Student: The target is the tRNA-intron lyase of a Thermoproteota archaeon. Where does our antibody Fv meet it?

Target sequence: MKYNVTLNEKEKLYLPLELSRNLYEAGYGFVGDNYLYLEPYEALYLLYKNKASIIKDGKPLSFEEAFKILSKNTSKLWERFVVYMHLREKNYIVRKGYGEDYDFLLYDKGSNYKEAYAKYIVTILREGLSISIGKLDEMLDFARRMRKELIIAIIDGNGDVSFYKASKVKII

Starting heavy and light chains: VH: QVQLQQSAAELARPGASVKMSCKASGYIITGYDMHWVKQRPGQGLEWIGYIYPSSGGTEYNQNFKDKTTLTADKSSSTAYMQLNSLTSEDSAVYYCARDDEHGTLAYWGQGTLVTVSA VL: DIVLTQSPASLAVSLGQRATISCRASESVKGSGYLLLNWFQQTPGQPPKLLIYGATNLQSGVPARFSGSGSGTDFSLNIHPMEEDDTAMYFCQQNLSMPPTFGGGTKLEIK

Structure prediction before any mutation:
């Protein structure tokens, strides 16, 4: 069964909750009123996997058409889509992160995202960019406060992703 | 339906101890921190501390470190707070509250009133 | 500790009008692009109820007439239109710096 996701003039992606309960149970989107709202990378992933159509003005969009429209007002959409896809292909539940520096929440395999904290915060960096030690320390402290470990996802020029777990070691 | 049911009001004398409970339902208690908050009339809300029932780990506001002990019983899905060496300053309503992924106190118990009188 | 100062301490607003409550933090409550400032409503005899998290995000089940704004140290809760059920105490709360702290509260009532 193929889901029909509506893309409206405000670039919101949604479908009726009663027709998408399985998506919500699998960790896609958030509920508002009687609708399930999807992040751009969530809808694009479902489109890529041929599990959903994205419908604008009554017409289904190709992946390229949908990406072009969504990327106009969504920063880092390509990077987020690539990393999201890699994690979902490994059967992780991946949910929206805390903002620009915290791209995703990643749940441990076998955990119910509705019954426990996410295990990790995922931060995306493109290959060739750097992060200061001060910034890294700030991110590690924030992750610890949110009961999580920090993963840095590095995207290379070919779209391959490497994942690194970051931690601060106390030498005694 | 996350629900936090707190124990009944307590009337105590100065110097005594009281132990109140917060029974959780609608979720697995080991999944989230359980916080405790004090509310005195006219003084607003004051954070006491939390317990993570999975590990038994706790964090306390320094103002309550020597006053309170937080514990949890995973098998009964119940968190506990004990107040020691009671004084009139401890007369208040005490809430348990569960946090969430956003770092907020999203779910609250109905409160337990503690009255300390000579 | 981060001190949260709310103003006004008391506010009376006519039905259908706009109510605005301010919260000022003694230090920034922004952690790496995330605002750890929340708003609670409390009616007499009831526990606090979460309205707004992360300064601007409406909690599930809260009416859309509630909204939050602000950044850094200055935050506002806005209620428009004012309804009878909105008579309550309102508290801001920060959770960036330990210990978490609350504002002193603002009493809101119908004029």
């Amino acid at each position: 069964m193929k889901y029909n996701v509506t893309l409206n003039e405000k670039e919101k992606l949604y479908l009726p909750l009663e027709l998408s309960r399985n998506l919500y149970e699998a960790g896609y989107g958030f509920v508002g009123d009687n609708y399930l709202y999807l992040e751009p990378y969530e809808a694009l992933y479902l489109l890529y996997k041929n599990k959903a159509s994205i419908i604008k003005d009554g017409k289904p969009l190709s992946f390229e058409e949908a990406f072009k429209i969504l990327s106009k007002n969504t920063s880092k959409l390509w990077e987020r889509f690539v990393v999201y896809m890699h994690l979902r292909e490994k059967n992780y539940i991946v949910r929206k992160g805390y903002g620009e520096d915290y791209d995703f929440l990643l749940y441990d395999k076998g955990s119910n995202y509705k019954e426990a904290y996410a295990k990790y915060i995922v931060t995306i960096l493109r290959e060739g960019l750097s992060i200061s030690i001060g910034k890294l320390d700030e991110m590690l402290d924030f992750a610890r406060r949110m009961r999580k470990e920090l993963i840095i996802a590095i995207i290379d020029g070919n779209g391959d992703v490497s994942f690194y777990k970051a931690s601060k070691v106390k030498i005694i | 339906q996350v629900q936090l049911q707190q124990s009944a009001a307590e009337l105590a004398r100065p110097g005594a101890s009281v132990k109140m409970s917060c029974k959780a339902s609608g979720y697995i208690i080991t999944g989230y921190d359980m916080h405790w908050v004090k509310q005195r009339p006219g003084q607003g809300l004051e954070w006491i501390g939390y317990i993570y029932p999975s590990s038994g780990g706790t964090e306390y506001n320094q103002n309550f470190k020597d006053k309170t002990t937080l514990t949890a019983d995973k098998s009964s899905s119940t968190a506990y707070m004990q107040l020691n060496s009671l004084t009139s300053e401890d007369s208040a309503v005490y809430y348990c509250a569960r946090d969430d992924e956003h770092g907020t106190l999203a779910y609250w118990g109905q409160g337990t009133l503690v009255t300390v009188s000579a | 500790d981060i001190v949260l100062t709310q103003s006004p301490a008391s506010l009376a607003v006519s039905l259908g009008q706009r109510a605005t409550i301010s919260c000022r933090a003694s230090e920034s409550v922004k952690g790496s692009g995330y605002l750890l400032l929340n708003w609670f409503q409390q009616t007499p005899g009831q526990p606090p109820k979460l309205l707004i998290y992360g300064a601007t995000n409406l909690q599930s089940g809260v009416p859309a007439r509630f909204s939050g704004s602000g950044s850094g140290t200055d935050f506002s809760l806005n209620i428009h239109p004012m309804e009878e059920d909105d008579t309550a105490m309102y508290f801001c709360q920060q959770n960036l710096s330990m210990p978490p702290t609350f504002g002193g509260g603002t009493k809101l009532e119908i004029k």

Tutor: The site includes a target loop running from Tyr113 to Tyr117, a helical face bearing Phe142, Arg145 and Met146, the basic pair Arg147 and Lys148, and the stretch from Arg95 to Tyr98. All structures and outcomes here come from a prediction model, without measurement, so real binding may differ. Antibody residues are marked heavy or light, and numbering is sequential along each chain.

Student: Each round builds on the best design so far, the reference. What happens with heavy Gly31→Trp? The glycine only grazes target Glu115, Ala116 and Tyr117.

Tutor: Predicted affinity falls sharply, and the model cannot place the antibody with confidence. With no reliable contacts to inspect, we can only suspect that a bulky indole finds no room against that loop.

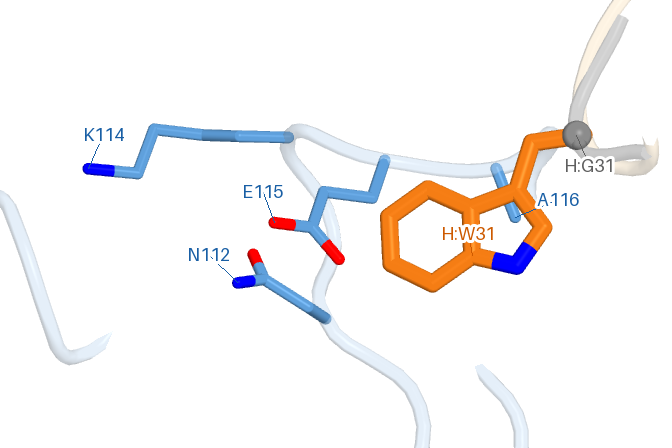
Heavy Gly31→Trp is laid onto the earlier pose near target Lys114, Glu115 and Ala116, with the old residue gray, the new orange and the target blue. Each close-up shows one of several predicted models, with close polar atoms joined by dashes; the text counts only contacts that most of the models share.

Student: And heavy Gly103→Glu, in CDR-H3, where the glycine brushes target Met146?

Tutor: The variant is predicted to bind more weakly. The glutamate lies against target Tyr117 and Met146 and forms a salt bridge with Lys148, but heavy Glu101 loses target Tyr117 and Ala118. The new acid may crowd its neighbor out.

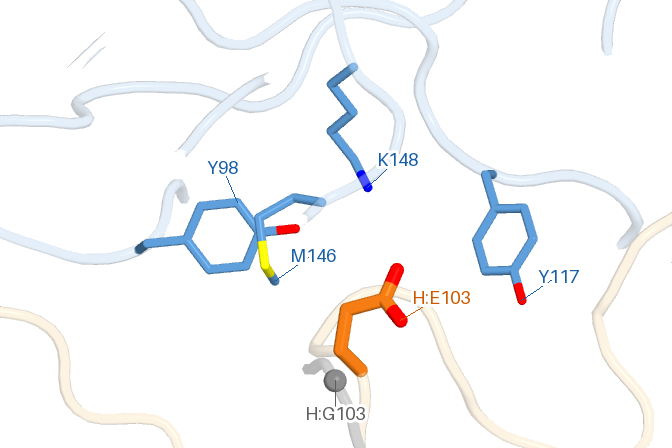
Heavy Gly103→Glu is shown with target Tyr98, Tyr117, Met146 and Lys148.

Student: Heavy Tyr32 rests on target Glu115, Ala116 and Tyr117 and hydrogen-bonds to the Ala116 backbone. What does Tyr32→Val do?

Tutor: Predicted binding is reduced. Valine reaches only target Tyr117, the pose shifts, and heavy Asp33 and Asp99 lose hydrogen bonds to that tyrosine. A short, branched side chain probably cannot span the loop as a ring does.

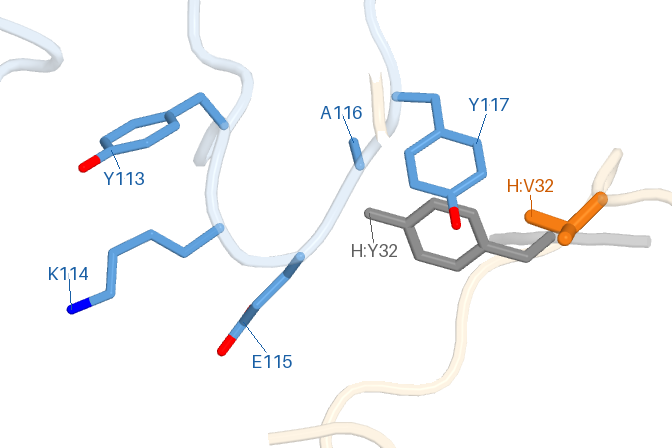
Heavy Tyr32→Val appears beside the target loop from Tyr113 to Tyr117.

Student: Suppose the same tyrosine changes as heavy Tyr32→Phe, together with heavy Asp33→Glu. The aspartate hydrogen-bonds to target Tyr117 and pairs with Arg147.

Tutor: Predicted affinity rises, and this becomes the reference. Phenylalanine covers the same loop residues without the hydrogen bond. Glutamate keeps the salt bridge and the backbone bond to target Tyr117, gives up the side-chain bond, and now lies along Arg147. Its extra length may suit the arginine, though neither change can be credited alone.

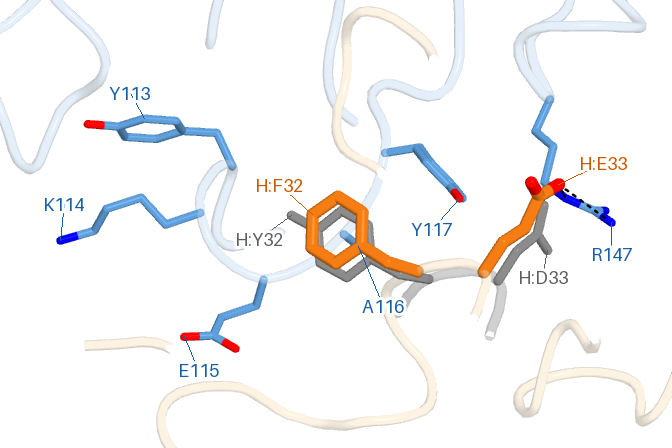
Heavy Tyr32→Phe and Asp33→Glu are drawn with target Tyr113 through Tyr117 and Arg147.

Student: What about reversing that ring change, heavy Phe32→Tyr, while adding light Leu36→Tyr? The leucine sits against target Phe142.

Tutor: That design is much less likely to bind, by the model. Heavy Tyr32 touches only target Tyr117, light Tyr36 meets target Arg145 instead of Phe142, and heavy Tyr50 loses its bond to target Arg147. Losing the nonpolar contact with Phe142 may matter, but the two effects are entangled.

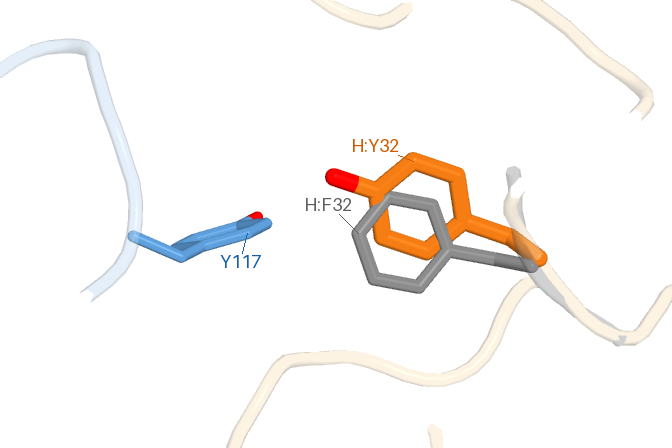
Heavy Phe32→Tyr is shown near target Tyr117, with the old binder laid onto the new pose.

Student: How does heavy Gly31→Ile fare, at the glycine skimming target Glu115 to Tyr117?

Tutor: Predicted binding is greatly reduced. Isoleucine presses on target Ala116, while heavy Tyr52 loses target Tyr117. Taken with the tryptophan, this suggests a need for glycine's small size or backbone freedom.

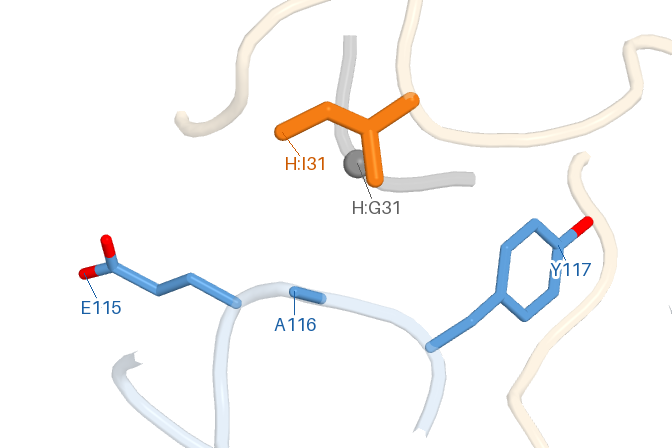
Heavy Gly31→Ile appears with target Glu115, Ala116 and Tyr117.

Student: Heavy Tyr27 makes only glancing contact with target Glu115. What follows from Tyr27→Asn?

Tutor: Predicted binding is essentially unchanged, so the reference stays. Asparagine has no lasting contact with the target, and the ring probably contributes little at this edge.

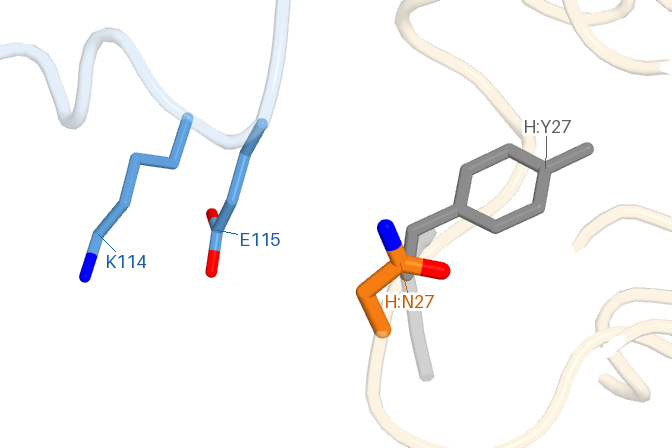
Heavy Tyr27→Asn is drawn near target Lys114 and Glu115.

Student: This round pairs heavy Tyr52→Trp with heavy Asp99→Tyr. The tyrosine leans on target Tyr117 and Arg147, and the aspartate touches and hydrogen-bonds to target Tyr117.

Tutor: Predicted affinity holds about level, and neither change is kept. Heavy Tyr99 contacts target Tyr117 and Arg147 and bonds to the Arg145 backbone. However, heavy Trp52 and Tyr50 no longer engage target Arg147, so gains and losses may cancel.

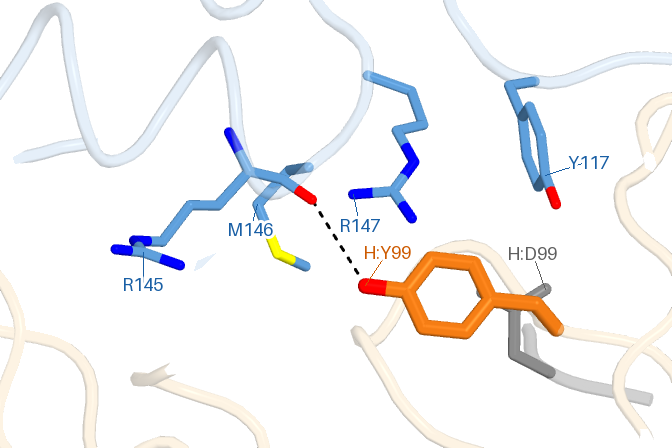
Heavy Asp99→Tyr is shown among target Tyr117, Arg145, Met146 and Arg147.

Student: And heavy Tyr27→Phe with heavy Gly31→Pro, both at positions that lightly touch the target loop around Glu115?

Tutor: Predicted affinity falls. The phenylalanine finds no stable partner, the proline just grazes target Tyr117, and heavy Glu33 loses its backbone bond to that residue. Proline's rigid backbone is the likelier culprit, given the earlier rounds at both positions.

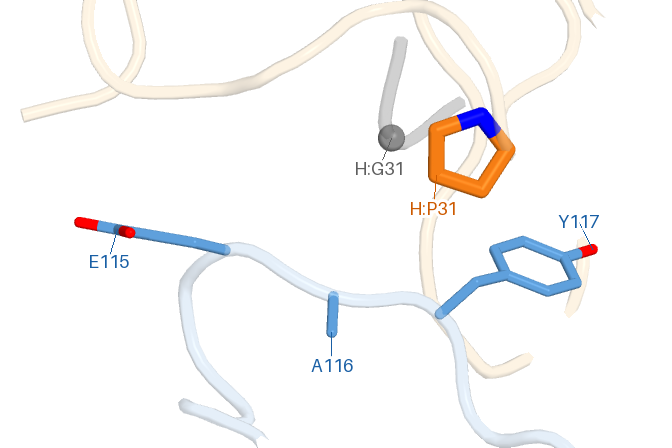
Heavy Gly31→Pro appears beside target Glu115, Ala116 and Tyr117.

Student: What if that glycine changes as heavy Gly31→Glu, alongside heavy Glu33→Gln, which replaces the acid paired with target Arg147?

Tutor: Predicted binding drops steeply, and no trustworthy pose emerges. Neutral glutamine cannot form a salt bridge, and the glycine is gone again. Either could be responsible.

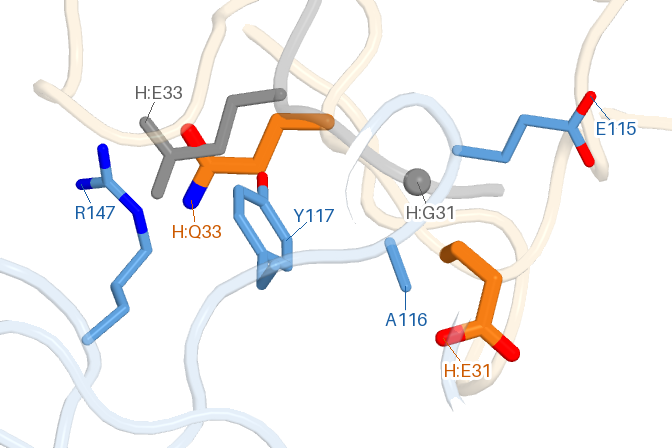
Heavy Gly31→Glu and Glu33→Gln are drawn with target Glu115, Ala116, Tyr117 and Arg147.

Student: In CDR-L1, light Gly33 brushes target Tyr98, Glu100 and Asp101. What does Gly33→Ala do?

Tutor: It is predicted to bind far more tightly, and the alanine joins heavy Phe32 and Glu33 in the reference. It makes no steady target contact itself. Elsewhere, heavy Glu101 leaves target Tyr117 and Ala118 and switches its salt bridge from target Lys148 to Arg95. That bridge also appears in variants with reduced predicted binding, so the contacts do not explain the gain. Alanine may stiffen its loop in a useful shape.

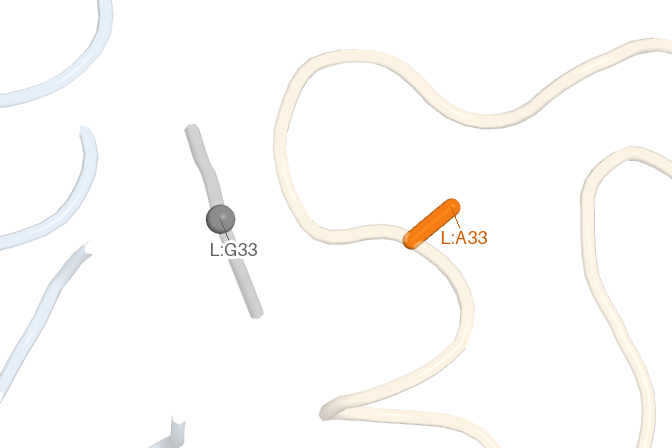
Light Gly33→Ala is shown with the old binder laid onto the new pose and no target residue near enough to draw.

Student: Next comes light Leu36→Phe with light Gln59→Glu. The leucine contacts target Phe142, while the glutamine has no regular partner.

Tutor: Predicted affinity falls a long way. The phenylalanine spreads over target Phe142, Arg145 and Met146, the glutamate scarcely reaches target Val31, and heavy Glu101 loses target Arg95 and Tyr107. The ring may be too bulky despite touching more, although the added charge could also contribute.

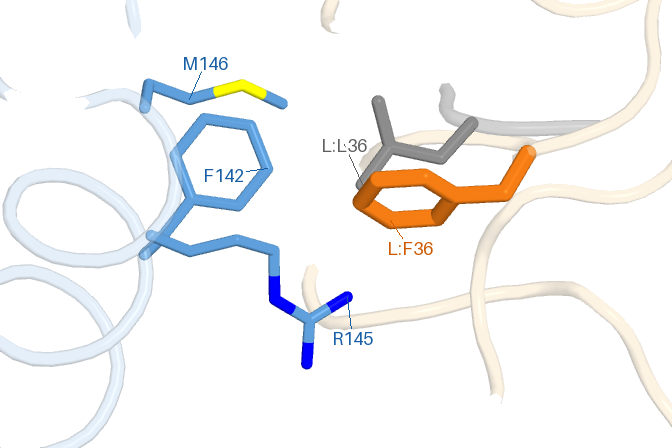
Light Leu36→Phe appears against target Phe142, Arg145 and Met146.

Student: Light Gly31 hydrogen-bonds through its backbone to target Glu138. How about Gly31→Phe?

Tutor: By the model, it is about as likely to bind, and the reference stands. The ring settles on target Asp141, Phe142 and Arg145, but the backbone bond goes, as does the bridge from heavy Glu101 to target Arg95. The new packing may merely offset those losses.

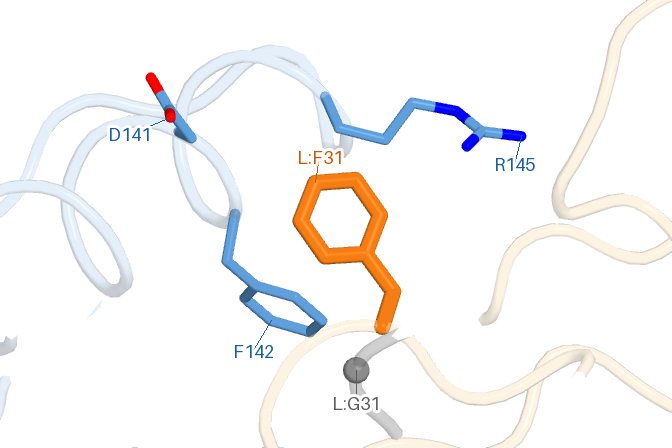
Light Gly31→Phe is drawn with target Asp141, Phe142 and Arg145, the old binder laid onto the new pose.

Student: What of heavy His102→Tyr with light Ala33→Gly? The histidine bonds to the backbone of target Lys96 and Gly97 and rests on Tyr98 and Leu105. The alanine has no steady contact.

Tutor: The pair is predicted to bind more weakly. Tyrosine adds target Phe30 but loses the Gly97 bond, and heavy Glu101 again leaves target Arg95. Undoing the favorable alanine could account for the decline by itself.

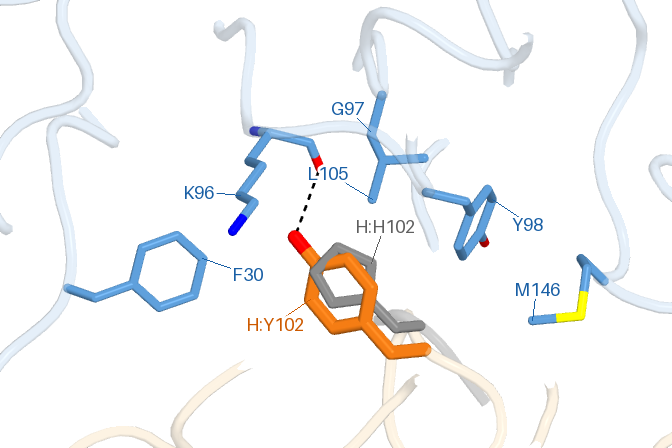
Heavy His102→Tyr is shown with target Phe30, Lys96, Gly97, Tyr98 and Leu105.

Student: Light Leu36 and Leu96 both lie against target Phe142. What happens with Leu36→Phe and Leu96→Lys?

Tutor: Predicted binding is reduced. The phenylalanine again covers target Phe142, Arg145 and Met146, while the lysine leaves Phe142 and only skims Arg145. Trading a nonpolar contact for a positive charge near an arginine is plausibly unfavorable, though the ring may share the blame.

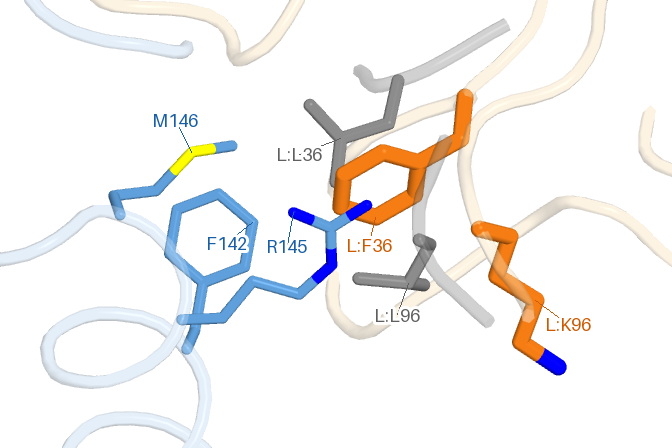
Light Leu36→Phe and Leu96→Lys appear beside target Phe142, Arg145 and Met146.

Student: And heavy His102→Tyr with light Gln59→Glu, keeping the alanine? The histidine holds the target backbone at Lys96 and Gly97, and the glutamine is unengaged.

Tutor: This variant is less likely to bind, by the model. Tyrosine again gains target Phe30 and loses the Gly97 bond, light Glu59 finds no partner, and heavy Glu101 parts from target Arg95. Histidine's smaller, polar ring may fit that backbone better, but neither change is tested alone.

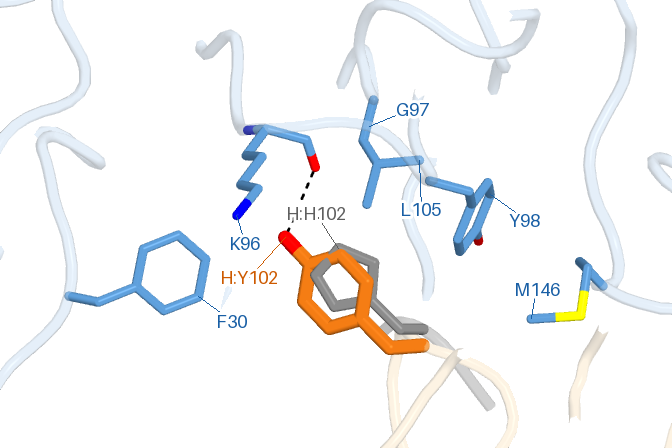
Heavy His102→Tyr is drawn among target Phe30, Lys96, Gly97, Tyr98 and Leu105.

Student: Which design comes out best overall?

Tutor: The one carrying heavy Tyr32→Phe, heavy Asp33→Glu and light Gly33→Ala. It is predicted to bind far more tightly than the start, with a confidently modelled interface.

Its sequence: VH: QVQLQQSAAELARPGASVKMSCKASGYIITGFEMHWVKQRPGQGLEWIGYIYPSSGGTEYNQNFKDKTTLTADKSSSTAYMQLNSLTSEDSAVYYCARDDEHGTLAYWGQGTLVTVSA VL: DIVLTQSPASLAVSLGQRATISCRASESVKGSAYLLLNWFQQTPGQPPKLLIYGATNLQSGVPARFSGSGSGTDFSLNIHPMEEDDTAMYFCQQNLSMPPTFGGGTKLEIK

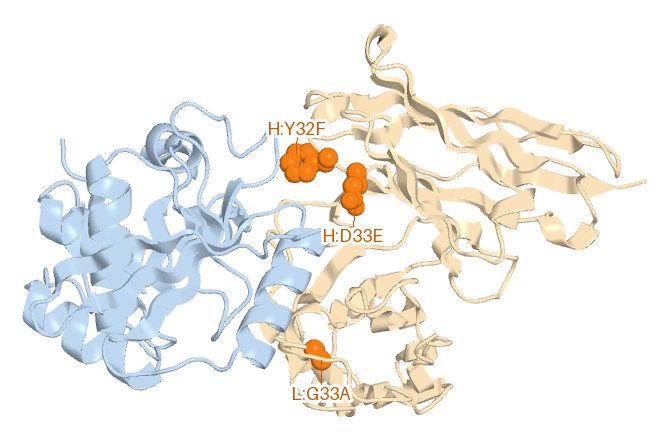
The whole final complex is shown with the target pale blue, the binder pale orange and the side chains that differ from the start as orange spheres.

Student: So what does this target want from a binder?

Tutor: The predictions favor an aromatic ring at heavy 32, spanning target Lys114 to Tyr117, and an acid at heavy 33 for target Arg147, with phenylalanine and glutamate the best pair tried. Heavy Tyr50, Tyr52 and Asp99 support that patch. In CDR-H3, heavy Glu101 sits between target Arg95 and Lys148, and heavy His102 bonds to the target backbone. On the light chain, they favor leucines at 36 and 96 against target Phe142, and alanine at 33, even without a direct contact.

They argue against replacing heavy Gly31, shrinking heavy 32 to valine, or putting glutamate at heavy 103. Rings at light 36, lysine at light 96, glutamate at light 59, glutamine at heavy 33 and tyrosine at heavy 102 also look unfavorable, though each appears only in paired changes. Across this site, a larger side chain that touches more of the target often leaves predicted binding unchanged or reduced.